Scientist: The target is a RelE/StbE family mRNA interferase toxin from a Paracoccaceae type II toxin-antitoxin system, and the binder is an antibody Fv.

Target: MPSARPDWTDEARQDLAAIIAYIAADNPAAADAFLDRIIDRTDSLPHHPHAFRKGRLPGTREMVLHPHYILVYAPRADGILILRLLHSARNWP

Starting design: VH: EVQLVQSGAEVKKPGESLKISCKGSGYDVTKHFIGWVRQMPGKGLEWMGFIFLAVGLINYAPSFQGQVTISADKSISTAYLQWSSLKASDTAMYYCARFRFPLSDNGNYSWGQGTLVTVSS VL: DIQMTQSPSSLSASVGDRVTITCRASQSINSFLAWYQQKPGKAPKLLIYAASNLQSGVPSRFSGSGSGTDFTLTISSLQPEDFATYYCQQASALNSTFGQGTKVEIK

Co-folded model of the target and the binder:
């Protein structure tokens, strides 16, 4: 049973808002589907916190959500912290 | 079926703070948006913004950015609308509404009963 | 920001008349438009979603049409209980918007 849904940093929330707004401007149905995918994929992280590849920063992991979008997260003793949601061509850090 | 129950009517003075609530039941609010809508006396419906409870994602309509605070406590399925300092022009009916984005989802639209906020000297 | 322009702002009609209310969006919103009926002192009631789909429990005299920028709500035979204000809403973008409303008065 899942103990808790992942927490999101303020930066990750803003990343999500920007991406959803971008997608919704041209294709609202795709924005809706992307939200569903994000929630479903992030709900699975507490069950498999180390399932995805190591991130570019120590202590982080990266999950590919879509060919152009990567979720950066940190497994922690108290659960999952979502740090960023990035377009895959974006320079980060 | 799906219910959104809002906190009761408020009578306030200018400069006072206020936090009104919208509690959802009968559904999983985590995959839906809770939006806030203002209706000033005798006027139309105005979109204020929303919160997506699963993530805590908040978006404000431009004219309401910095004027109100939208928040939530997802452990009790409740969204909030808050003013730090009320003005007389905040006198209005405030509705919360559950919806899916985009407006294509069968029957997942629900409205709270409204909270009348009156701000007068 | 997507502007929604409703017309007319008000109208008077007789029982049995066909009533048409229009909404125009400032840019394409595909079919992501809802129509609401609001009676005094009540929360809005959803009539039509996704431009043309009739909400469960709404009488079949109500219909919606359009896509892109031009949308229409039609009441095929106006009834006394249809005295109300009608609103369109777009939610194709995160910043949703309502039309200004159309007040329908029964003669």
């Amino acid at each position: 049973m899942p103990s808790a849904r992942p927490d999101w940093t303020d930066e990750a929330r803003q990343d999500l808002a920007a991406i959803i707004a971008y997608i919704a401007a041209d294709n609202p149905a795709a924005a809706d589907a992307f939200l569903d995918r994000i929630i479903d994929r992030t709900d699975s992280l507490p069950h498999h916190p180390h399932a995805f590849r190591k991130g570019r920063l120590p202590g982080t992991r990266e999950m590919v959500l879509h060919p152009h979008y990567i979720l950066v997260y940190a497994p922690r003793a108290d659960g999952i912290l979502i740090l960023r949601l990035l377009h895959s061509a974006r320079n980060w850090p | 079926e799906v219910q959104l129950v809002q906190s009761g009517a408020e009578v306030k003075k200018p400069g006072e703070s206020l936090k009104i609530s919208c509690k959802g039941s009968g559904y999983d609010v985590t995959k839906h948006f809770i939006g806030w809508v203002r209706q000033m006396p005798g006027k139309g419906l105005e979109w204020m913004g929303f919160i997506f409870l699963a993530v805590g994602l908040i978006n404000y309509a431009p004219s309401f950015q910095g004027q109100v605070t939208i928040s939530a406590d997802k452990s009790i399925s409740t969204a909030y609308l808050q003013w730090s300092s009320l003005k007389a022009s905040d006198t209005a009916m405030y509705y919360c509404a559950r919806f899916r984005f985009p407006l294509s989802d069968n029957g997942n639209y629900s409205w709270g009963q409204g909270t009348l906020v009156t701000v007068s000297s | 920001d997507i502007q929604m322009t409703q017309s007319p702002s008000s109208l008077s009609a007789s029982v049995g008349d066909r009533v048409t209310i229009t909404c125009r969006a400032s840019q394409s919103i595909n079919s992501f438009l809802a129509w609401y009926q609001q009676k005094p002192g009540k929360a809005p009631k959803l009539l039509i979603y996704a431009a043309s789909n009739l909400q469960s429990g709404v009488p079949s005299r109500f219909s919606g049409s359009g896509s892109g920028t031009d949308f229409t709500l039609t009441i095929s035979s106006l009834q006394p209980e249809d005295f109300a204000t009608y609103y369109c809403q777009q939610a194709s973008a995160l910043n949703s918007t309502f039309g200004q409303g159309t007040k329908v008065e029964i003669k």

How does this design sit?

Colleague: Every structure and binding effect here is computed, not measured. Numbering runs sequentially along each chain. Heavy F33, F52, V55 and L57 cover a hydrophobic patch including target W8, L16, L35 and I39. Heavy R100 pairs with target D32 and D36, while the light chain lies against target I20, A21 and P28.

Scientist: The first step is heavy R100W, replacing that doubly salt-bridged CDR-H3 arginine. What does it do to binding?

Colleague: It weakens predicted binding, so the starting design remains the incumbent. The variant has no reliable pose, probably because neutral tryptophan cannot pair with the aspartates.

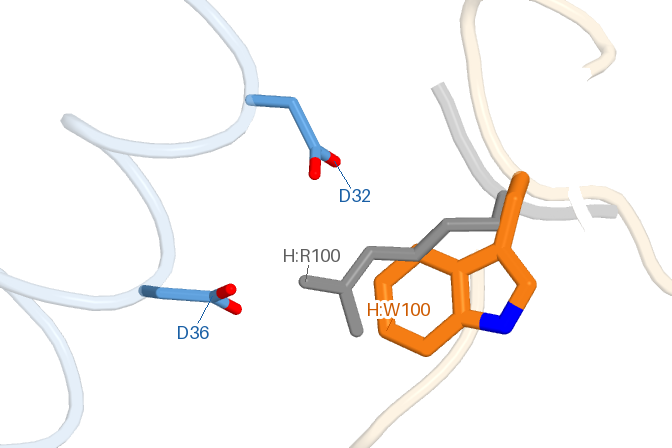
Heavy R100W near target D32 and D36, with the old side chain gray, the new one orange and target residues blue. The close-ups each come from a single predicted structure, whose polar contacts are dashed; the description keeps to bonds found in a majority of the models.

Scientist: Light N30, in CDR-L1, only grazes target P28. Is light N30K expected to increase affinity?

Colleague: Yes, an increase is expected, and this becomes the incumbent. The lysine hydrogen-bonds to the backbone of target A25, likely helped by its longer reach. Heavy A54 also gains contact with target I39, and light L94 with target A17.

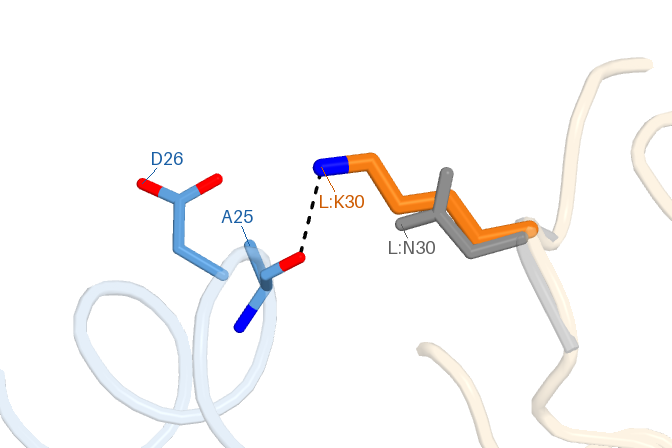
Light N30K near target A25 and D26.

Scientist: Heavy R100T/S104I replaces the arginine bridging target D32 and D36, plus a CDR-H3 serine brushing target P28. How does it fare against the incumbent?

Colleague: Far worse in the prediction, with no dependable placement. Losing the salt bridges is a plausible cause, though the two edits cannot be separated.

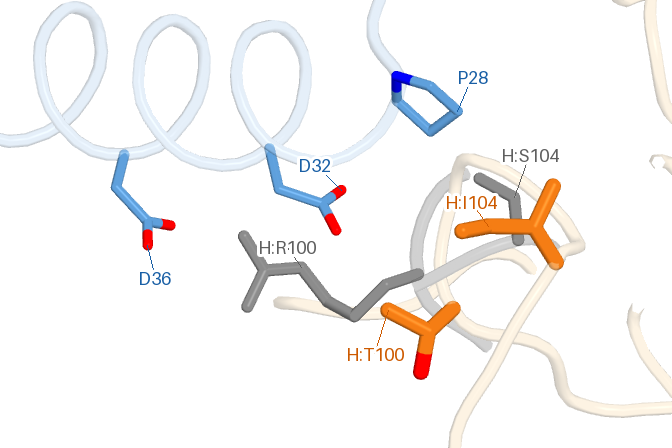
Heavy R100T/S104I near target P28, D32 and D36.

Scientist: Heavy R100Y puts tyrosine in place of that same partner of target D32 and D36. Good or bad for binding?

Colleague: Very bad, as modelled, and its pose is uncertain. Tyrosine can donate a hydrogen bond, but this acidic spot seems to need a positive charge.

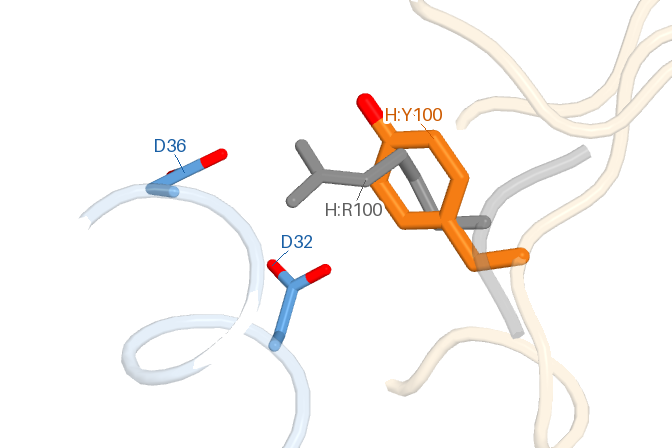
Heavy R100Y near target D32 and D36.

Scientist: Light L94, in CDR-L3, rests against target A17. Would light L94N bind less well than the incumbent?

Colleague: Yes, it is predicted to bind far less well. No convincing pose emerges. A polar amide is presumably a poor substitute for leucine against this nonpolar stretch of helix.

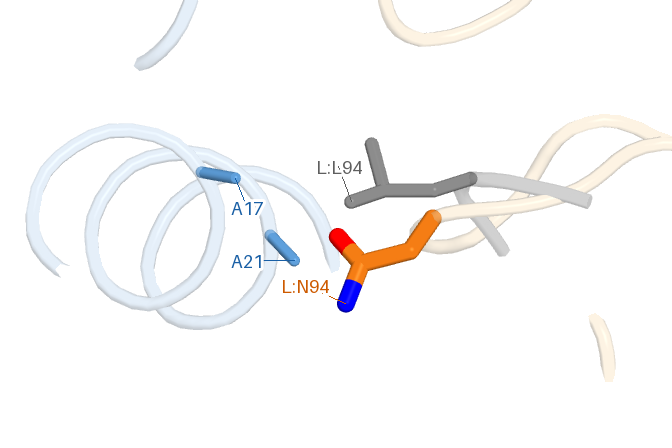
Light L94N near target A17 and A21.

Scientist: Heavy N106, in CDR-H3, has no consistent target contact. What does heavy N106H do to binding?

Colleague: It weakens computed binding. The histidine hydrogen-bonds to target D32, but heavy V55 loses its packing against target L16. The new bond may not repay that lost hydrophobic contact.

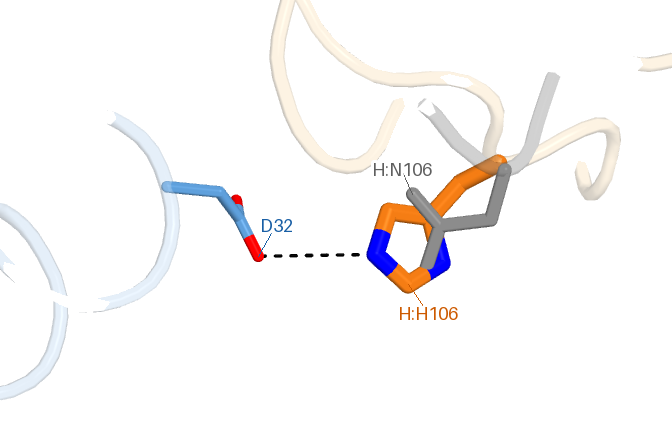
Heavy N106H near target D32.

Scientist: Heavy V55, in CDR-H2, nestles against target W8 and L16, and its backbone hydrogen-bonds to target R13. Should heavy V55D increase affinity?

Colleague: No, a large decrease is expected, and the variant cannot be placed reliably. Burying a carboxylate among hydrophobic side chains probably costs too much, since it must shed its water.

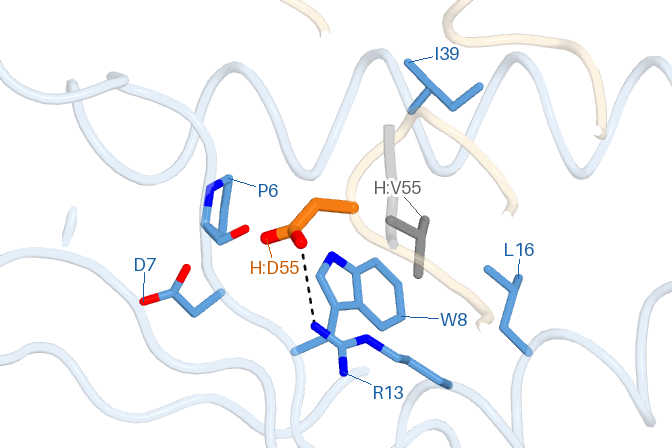
Heavy V55D near target W8, R13, L16 and I39.

Scientist: Next door, heavy G56 just skims target R13. Briefly, how does heavy G56Q compare with the incumbent?

Colleague: It is predicted to fare far worse. There is no trustworthy pose to explain why, though the loop may need glycine's small size or backbone freedom.

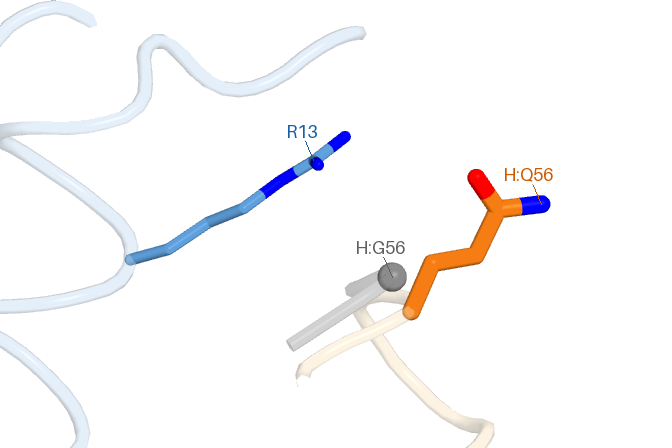
Heavy G56Q near target R13.

Scientist: Heavy K31, in CDR-H1, leans on target I39 and salt-bridges to target D40. Is heavy K31R good or bad for binding?

Colleague: Good, by prediction, and it joins light N30K in the incumbent. Arginine keeps both contacts and adds a salt bridge to target D43. Its broad charged group apparently spans several acids well enough to offset sitting near positively charged target R5.

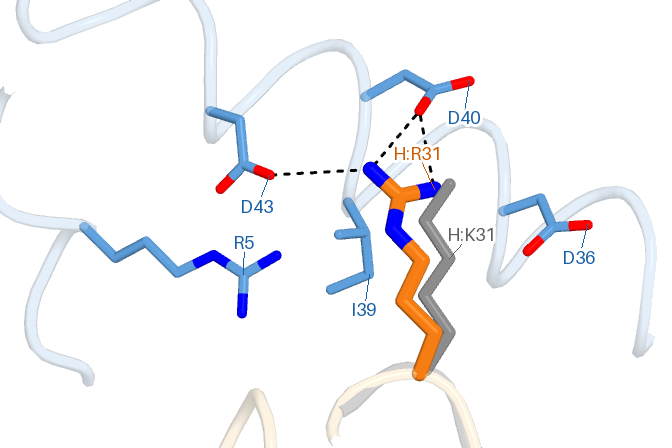
Heavy K31R near target R5, D36, I39, D40 and D43.

Scientist: Heavy V55T again replaces the valine touching target W8, L16 and R13. Would it bind less well than the incumbent?

Colleague: Yes, less well in the model. Threonine keeps those contacts, but heavy F101 loses target A31, and light K30 loses a salt bridge to target D26. Even with valine's shape, a polar group seems unwelcome here.

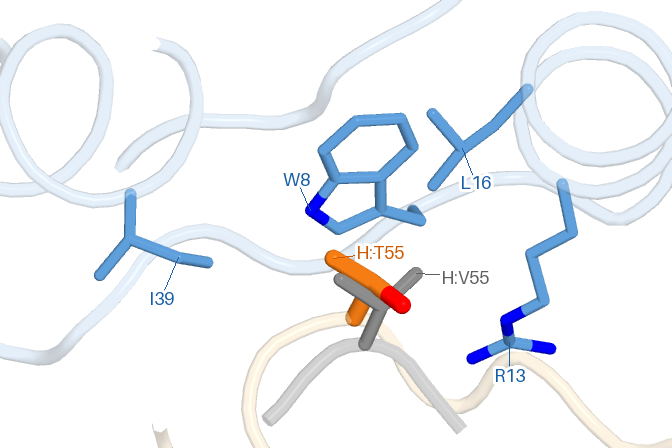
Heavy V55T near target W8, R13, L16 and I39.

Scientist: Heavy F52, in CDR-H2, covers target L35 and I39, and heavy P102, in CDR-H3, meets target P28, A29 and D32. What does heavy F52L/P102D do to binding?

Colleague: It strengthens predicted binding, and both edits carry forward. The leucine touches target I39. The aspartate keeps target P28 and A29 and makes a backbone hydrogen bond to target D32, despite their like charges. Heavy R100 now packs against target D32, and light S92 bonds backbone to backbone with target A25. Replacing proline frees a backbone NH, which may help, but neither edit can be credited alone.

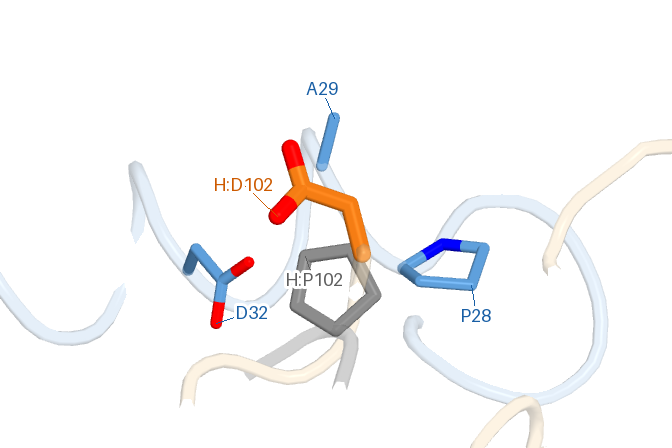
Heavy P102D near target P28, A29 and D32.

Scientist: Light A91, in CDR-L3, scarcely reaches target P28. Is light A91Y expected to raise affinity?

Colleague: Yes, a rise is expected, and the incumbent takes this edit. The tyrosine has no lasting target contact. Heavy R100 gains a hydrogen bond to the backbone of target D32, and heavy D102 no longer holds its charge near that residue. However, light K30 and S92 lose hydrogen bonds to the target backbone at D26 and A25. The benefit may be indirect; the contacts do not clearly explain it.

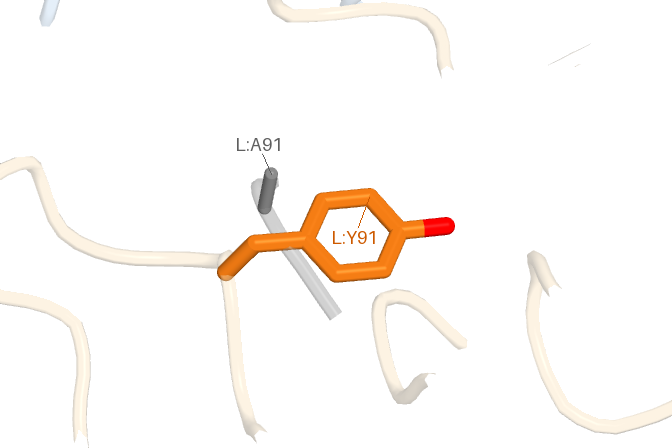
Light A91Y, with no target residue close enough to draw.

Scientist: Heavy R100 bridges target D32 and D36, while heavy D102 contacts target P28, A29 and D32. How does heavy R100K/D102E fare?

Colleague: About equally in the prediction, so the incumbent stays. Glutamate keeps the aspartate's contacts. Lysine still touches target D32 but salt-bridges only to target D36. Preserving both charges probably makes the pair tolerable.

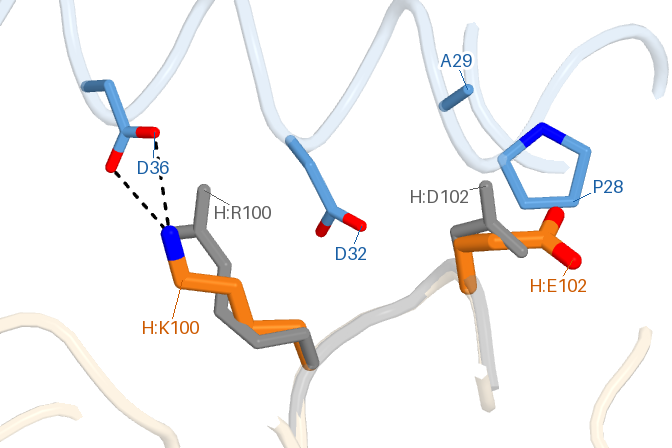
Heavy R100K/D102E near target P28, A29, D32 and D36.

Scientist: Heavy L57, in CDR-H2, lies on target R13 and A17. Heavy F101, in CDR-H3, sits among target I20, A24, P28, A31, D32 and L35. Good or bad for binding: heavy L57F/F101Y?

Colleague: Bad, as computed. Heavy F57 keeps its partners, but heavy Y101 loses packing against target A31, D32 and L35. Heavy T30 and G56 lose hydrogen bonds to target R5 and R13, and heavy F33 loses target L35. The added hydroxyl may fit that largely nonpolar pocket poorly, though either edit could be responsible.

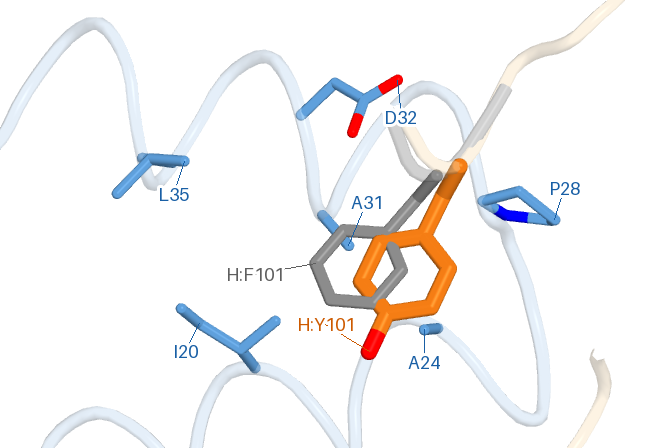
Heavy F101Y near target I20, A24, P28, A31, D32 and L35.

Scientist: Light K30 salt-bridges to target D26. Would light K30E bind less well than the incumbent?

Colleague: Yes, weaker binding is predicted. Glutamate puts a negative charge beside target D26, likely turning attraction into repulsion.

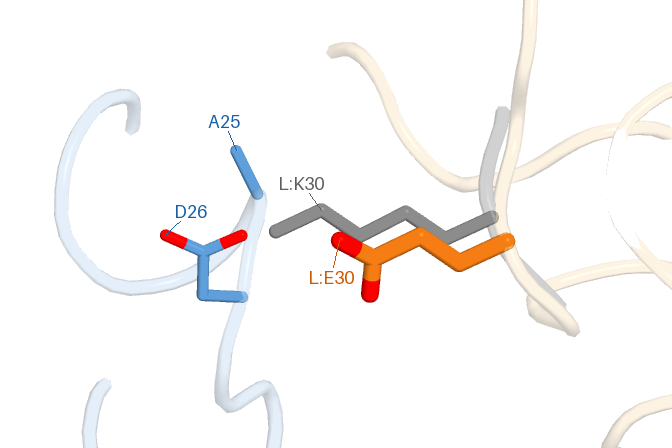
Light K30E near target A25 and D26.

Scientist: Which design comes out best overall?

Colleague: The one carrying heavy K31R/F52L/P102D and light N30K/A91Y. It is predicted to bind far better than the start, with a confidently modelled interface.

Final design: VH: EVQLVQSGAEVKKPGESLKISCKGSGYDVTRHFIGWVRQMPGKGLEWMGFILLAVGLINYAPSFQGQVTISADKSISTAYLQWSSLKASDTAMYYCARFRFDLSDNGNYSWGQGTLVTVSS VL: DIQMTQSPSSLSASVGDRVTITCRASQSIKSFLAWYQQKPGKAPKLLIYAASNLQSGVPSRFSGSGSGTDFTLTISSLQPEDFATYYCQQYSALNSTFGQGTKVEIK

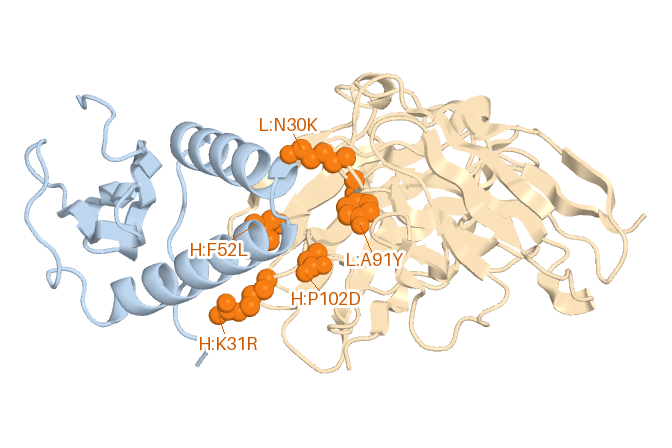
The final complex, with the target pale blue, the binder pale orange and side chains that differ from the start as orange spheres.

Scientist: What does this target want from a binder?

Colleague: The predictions favor positive side chains facing its acids: heavy R100 at target D32 and D36, heavy R31 at target D36 and D40 in the final pose, and light K30 at target D26. They favor nonpolar cover for the hydrophobic face: heavy V55 on target W8 and L16, heavy F33 and F101 around target I20 and L35, and light L94 on target A17 and A21. They also prefer glycine at heavy 56, heavy L52 together with D102, and tyrosine at light 91.

Avoid neutral residues at heavy 100, an acid at light 30, and polar groups at heavy 55 or light 94. Be wary, too, of gaining a hydrogen bond at the expense of hydrophobic packing.